Researcher: The target is a MULE transposase domain-containing protein from Triticeae, possibly just one domain. Its site combines largely hydrophobic strands with neighbouring helices and loops.

The target sequence is: RQRELAYGQAGSMLKYFQDKIAENPSYQYALQLDCEENISNIFWADAKMVIDYAHFGDVVTFDTAFGTNKEYRPFGVFVGLNQFRETVIFGAALMFDETFASFQWLFKAFLAAHNGKQPRAIFTDQDTAMGNAVGETFS

The starting binder, a 64-residue minibinder with two helices, is: MKKALEKMAKELYPEALILFSILVKASGNPDKKKIKEEFGKQLKKNIEEIFEKLHEKLKEYYSR

Backbone model:
């Protein structure tokens, strides 16, 4: 049926994000699709995260969890500190894998969601694919 | 500081679980309910550790 084809994995995800944007137009997301239109990488930042990055995004740290668990997708977060030294979130991701290509896509999506504003410093603790993507994306 | 990290985890956890559920629903795996439940439990357990680790990196930077 045509309705069933319209609500595949990508369609369901797009509907979710469209509903979030209807609730608050400042909500940001990005999806990367593979050649079969399956979702590979997801980034999002709600309105608070966008506002906080505009104020506090000079220094950013990023890390992931579940990177070696084949049943889960790597979960990534971008964070910094506000003026009270409290942790704030600038964005989050569910990734396909922890390869250079996935990190490069993710960091580009992060910058696009925040109007191209580059951080003054960005720190990661993975030293191979993540570090290479940081170097290519943030100089 | 711990309460702030727990509050941040509560803000992020529900959305991450919803998005993961959409990804798993389309996979066709017969154990998808079990996978979603286990992801949620592991995310909740690990999210404070991730934020604490990231917060310590920020403190090291600013104390330099």
């Amino acid at each position: 049926r045509q309705r069933e084809l319209a609500y595949g994995q990508a369609g369901s995800m797009l509907k979710y994000f469209q509903d979030k944007i209807a609730e608050n137009p400042s909500y940001q997301y990005a999806l990367q699709l593979d050649c079969e239109e399956n979702i590979s990488n997801i980034f999002w930042a709600d309105a608070k995260m966008v506002i906080d990055y505009a104020h506090f995004g000079d220094v950013v740290t990023f890390d992931t969890a579940f990177g070696t668990n084949k049943e889960y997708r790597p979960f990534g977060v971008f964070v910094g500190l506000n003026q009270f030294r409290e942790t704030v979130i600038f964005g989050a991701a569910l990734m396909f894998d922890e390869t250079f290509a996935s990190f490069q896509w993710l960091f580009k999506a992060f910058l696009a969601a925040h109007n191209g504003k580059q951080p003054r410093a960005i720190f990661t603790d993975q030293d191979t694919a993540m570090g290479n993507a940081v170097g290519e994306t943030f100089s | 500081m711990k309460k702030a990290l727990e509050k941040m985890a509560k803000e992020l956890y529900p959305e991450a679980l919803i998005l993961f559920s959409i990804l798993v629903k389309a996979s066709g795996n017969p154990d998808k309910k079990k996978i979603k439940e286990e992801f949620g439990k592991q995310l909740k357990k690990n999210i404070e550790e991730i934020f604490e680790k990231l917060h310590e990196k920020l403190k090291e930077y600013y104390s330099r």

Modeller: All structures and binding effects here are computed predictions, not measurements.

Researcher: Is the binder mutation A16E favourable or unfavourable?

Modeller: Strongly unfavourable, by prediction. Ala16, on the binder's first helix, rests against target Trp44 and Phe75. Glutamate leaves no reliable pose, probably because it forces a larger, charged group between aromatic rings.

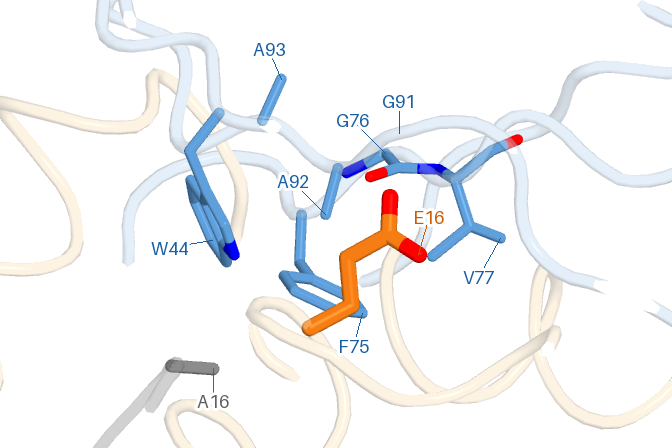
A16E laid onto the earlier pose near target Trp44 and Phe75, with the old side chain gray, the new orange and target residues blue. The close-ups each come from a single predicted structure, whose polar contacts are dashed; the text goes by what most predictions agree on, which may be fewer bonds.

Researcher: Which way does A26N move binding?

Modeller: Neither way, as modelled. Both side chains touch target Gln9, in a loop that apparently has room for a polar neighbour. The starting design remains the current lead.

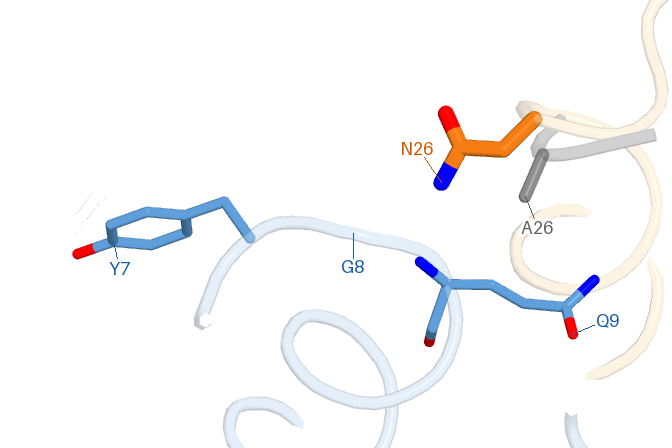
A26N beside target Gln9.

Researcher: Is F51W/H55E an improvement?

Modeller: No, a predicted regression. On the binder's second helix, Phe51 contacts target Val77, Val79 and Ile89, while binder His55 hydrogen-bonds to target Thr87. The variant cannot be placed confidently; added bulk, added charge or both could be responsible.

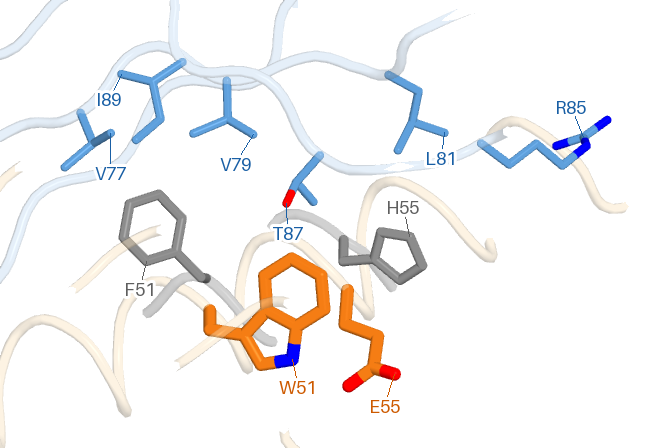
F51W/H55E near target Val77, Val79, Thr87 and Ile89.

Researcher: Does L12I/H55D reduce binding?

Modeller: Yes, predicted binding falls sharply, and the pose becomes uncertain. Binder Leu12 lies against target Phe75 and Ile89, where isoleucine's branching may fit poorly, and aspartate may not reach target Thr87. Both designs with an acid at binder position 55 lose, but neither isolates it.

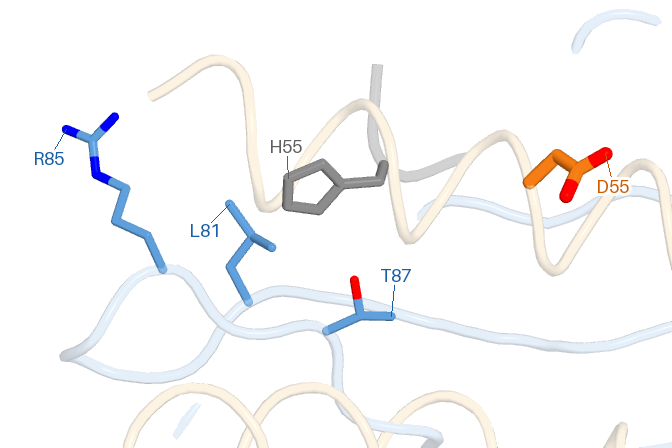
H55D laid onto the earlier pose near target Leu81, Arg85 and Thr87.

Researcher: Would binding suffer with L23D?

Modeller: Yes, severely, in the prediction. Binder Leu23 nestles among target Gln9, Met13, Ile39, Ile42 and Arg73. Aspartate yields no convincing complex, plausibly because burying its charge is costly even with an arginine nearby.

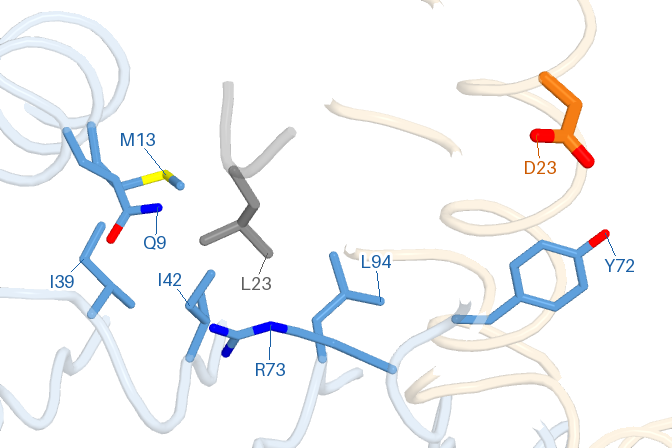
L23D laid onto the earlier pose among target Met13, Ile39, Ile42 and Arg73.

Researcher: Is I18V bad news for binding?

Modeller: Neither good nor bad, as computed. The smaller valine keeps isoleucine's contact with target Tyr16. Binder Leu23 stops packing against target Gln9, at no evident cost.

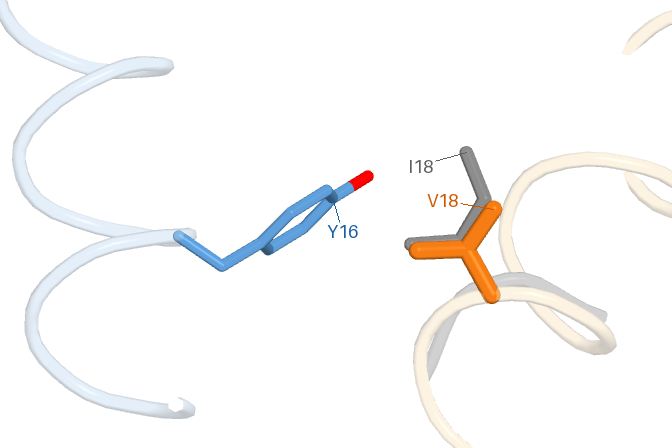
I18V beside target Tyr16.

Researcher: Is N46L favourable or unfavourable?

Modeller: The prediction is very unfavourable, with no dependable pose. Asn46, on the binder's second helix, only grazes target Phe66, so its contacts do not explain such a large loss.

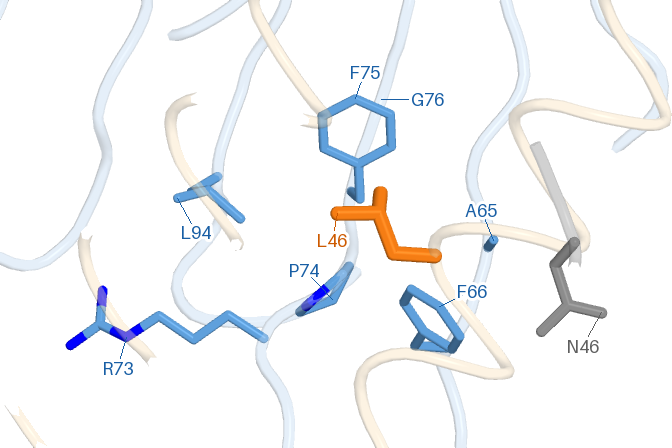
N46L laid onto the earlier pose near target Ala65, Phe66 and Phe75.

Researcher: In which direction does Y61F shift binding?

Modeller: No shift is predicted. Either ring lies against target Val59 and Phe123, suggesting that the tyrosine hydroxyl adds little.

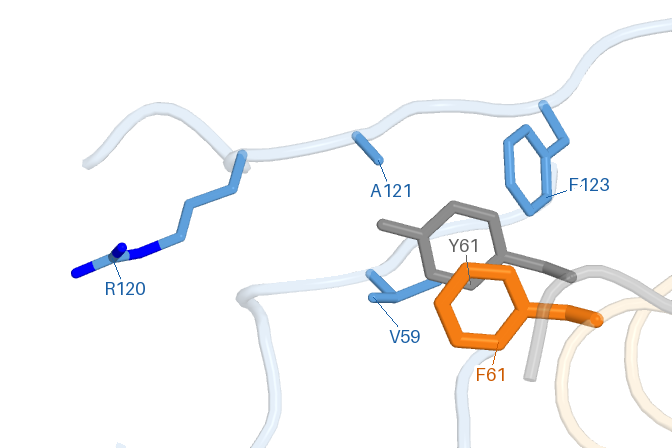
Y61F near target Val59 and Phe123.

Researcher: Does M8V improve binding?

Modeller: No, modelled binding is neither better nor worse. Valine keeps methionine's contacts with target Thr87 and Ile89, so a shorter hydrophobic group seems sufficient. Binder Glu38 also gains a contact with target Tyr72. The starting design is still the current lead.

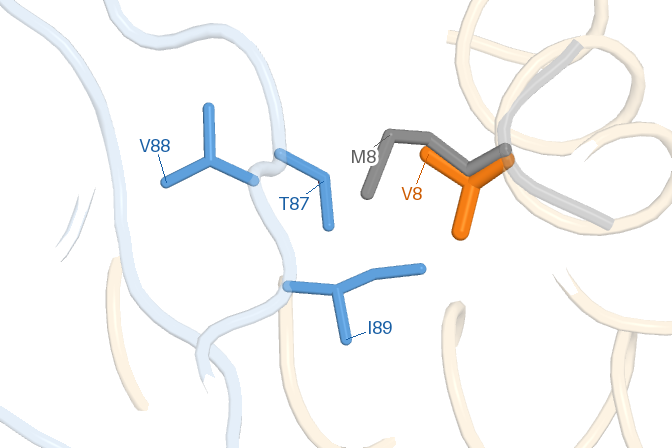
M8V near target Thr87 and Ile89.

Researcher: Does M8F/L58T weaken binding?

Modeller: Yes, greatly, by prediction, and no clear pose emerges. Binder Leu58 covers target Thr61, Val79, Gly80 and Leu81, a surface that smaller, more polar threonine may cover poorly. Phenylalanine could also crowd target Thr87 and Ile89. The two effects cannot be separated.

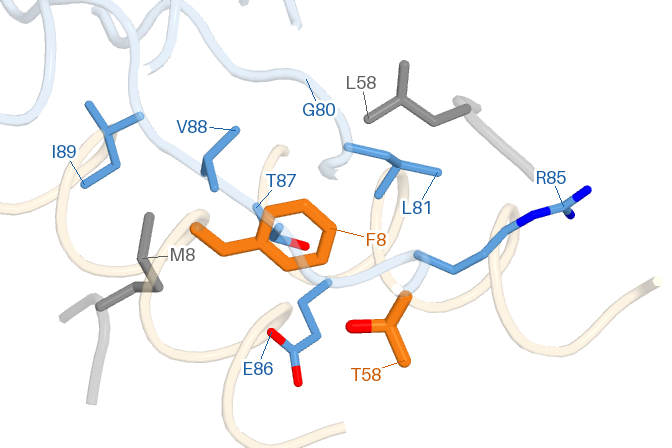
M8F/L58T laid onto the earlier pose near target Gly80, Leu81, Thr87 and Ile89.

Researcher: Would binding suffer with L19A?

Modeller: Yes, it is expected to. Binder Leu19 spans target Met13, Tyr16, Phe17 and Trp44. With alanine the placement is uncertain, probably because a methyl group leaves this hydrophobic pocket underfilled.

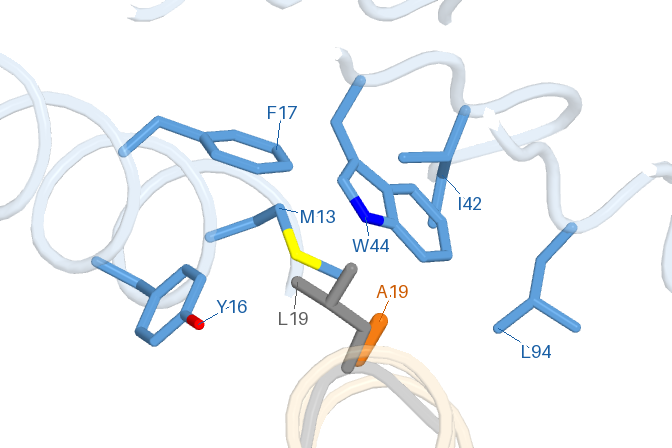
L19A among target Met13, Tyr16, Phe17 and Trp44.

Researcher: Is K57R bad news?

Modeller: No, it is good news for predicted binding. Lys57, on the binder's second helix, forms a salt bridge with target Asp125. Arginine keeps it and reaches more of the target: a salt bridge to Asp63, hydrogen bonds to Thr61 and the Phe62 backbone, and packing against Phe123, Thr124 and Asp125. Its broad guanidinium group seems well suited to linking these acidic residues. Elsewhere, binder Leu12 and Glu38 gain contacts with target Ala92 and Tyr72, respectively. This design becomes the current lead.

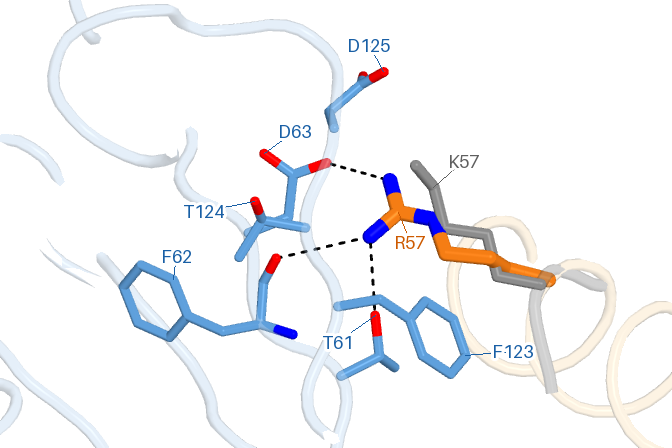
K57R near target Thr61, Asp63, Phe123 and Asp125.

Researcher: On top of that, is A4N/L54Q favourable or unfavourable?

Modeller: Favourable, as modelled. Binder Ala4 has no lasting target contact, whereas asparagine hydrogen-bonds to the backbone of target Thr87. Binder Leu54 touches target Thr61, Phe62, Asp63 and Val79; glutamine keeps all but Phe62 and adds hydrogen bonds to target Asp63 and the Val77 backbone. Both amides may help by satisfying polar groups, though neither can be credited alone. Both join K57R in the current lead, although binder Arg57 loses its bond to the target backbone.

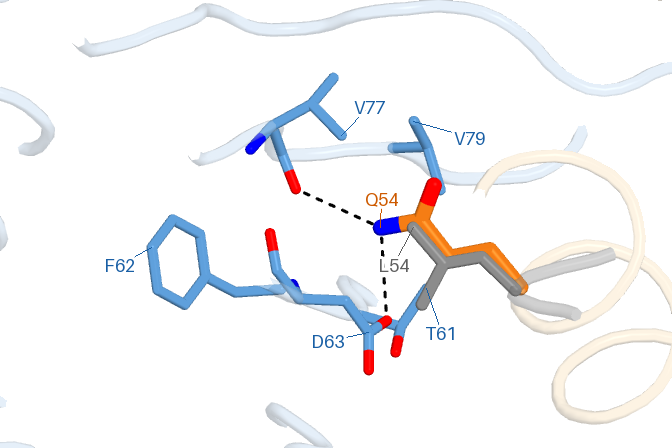
L54Q near target Thr61, Asp63, Val77 and Val79.

Researcher: Which way does binding go with L5S?

Modeller: It stays level in the prediction. In the current lead, binder Leu5 merely brushes target Thr87, and serine makes no consistent contact, so there seems little to lose. Leucine stays.

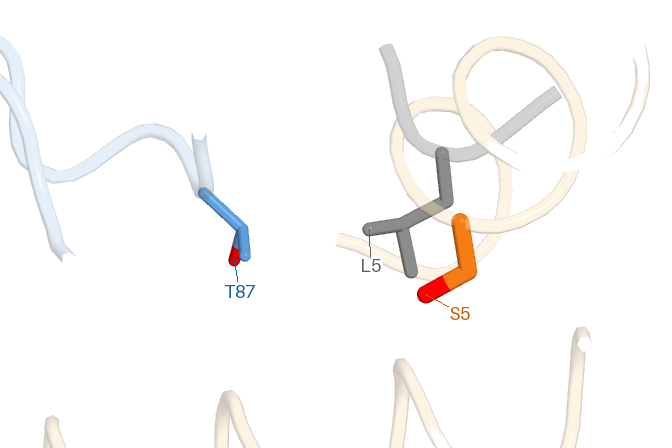
L5S near target Thr87.

Researcher: Is E15Q an improvement?

Modeller: Yes, a predicted improvement. Binder Glu15 hydrogen-bonds to target Tyr16, Tyr27 and Trp44, but sits near the like charge of target Asp46. Glutamine gives up the tyrosine contacts, keeps Trp44 and hydrogen-bonds to Asp46. Turning repulsion into a bond probably outweighs those losses. The mutation joins the current lead.

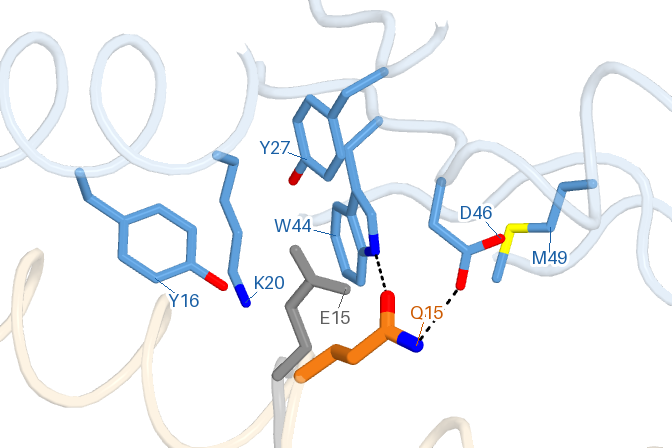
E15Q near target Tyr16, Tyr27, Trp44 and Asp46.

Researcher: Does L19I reduce binding?

Modeller: No, computed binding holds. Isoleucine retains leucine's contacts and adds target Ile42 and Leu94, the latter now also touched by binder Phe20. Unlike alanine, it apparently fills the pocket, but the extra contacts bring no clear gain, so leucine stays.

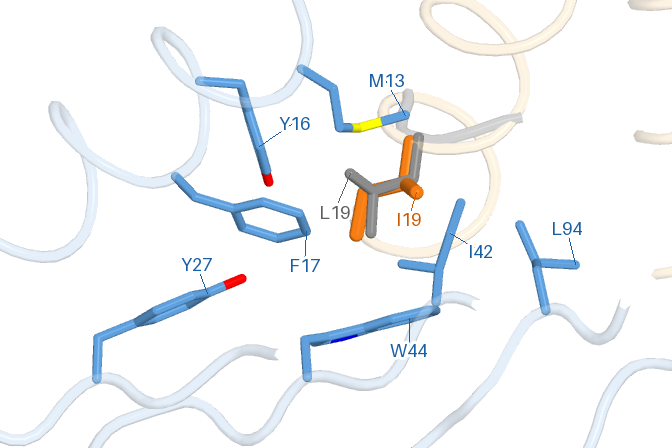
L19I among target Met13, Phe17, Ile42, Trp44 and Leu94.

Researcher: Which design is best overall?

Modeller: The one carrying A4N/E15Q/L54Q/K57R, predicted to bind far better than the start, with a confidently modelled interface.

Its sequence is: MKKNLEKMAKELYPQALILFSILVKASGNPDKKKIKEEFGKQLKKNIEEIFEKQHERLKEYYSR

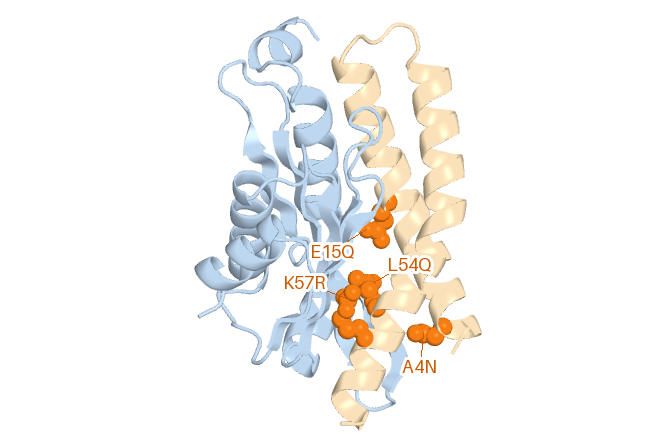
The final complex, with the target pale blue, the binder pale orange and the side chains of A4N/E15Q/L54Q/K57R as orange spheres.

Researcher: What does this target want from a binder?

Modeller: The predictions favour a hydrophobic core with well-matched polar partners. On the binder's first helix, that means small Ala16, leucine or isoleucine at 19, nonpolar Leu23, and neutral Gln15 facing target Asp46. On the second, it means Arg57 reaching target Asp63 and Asp125. Binder Asn4 and Gln54 are favoured as a pair. Binder Leu12, Phe51, His55 and Leu58 look worth keeping, though that evidence comes only from double mutations.

Binder positions 5, 8, 18, 26 and 61 tolerate the single substitutions described. The predictions argue against acids at binder positions 15, 16, 23 and possibly 55, against shrinking 19 to alanine, and against leucine at 46.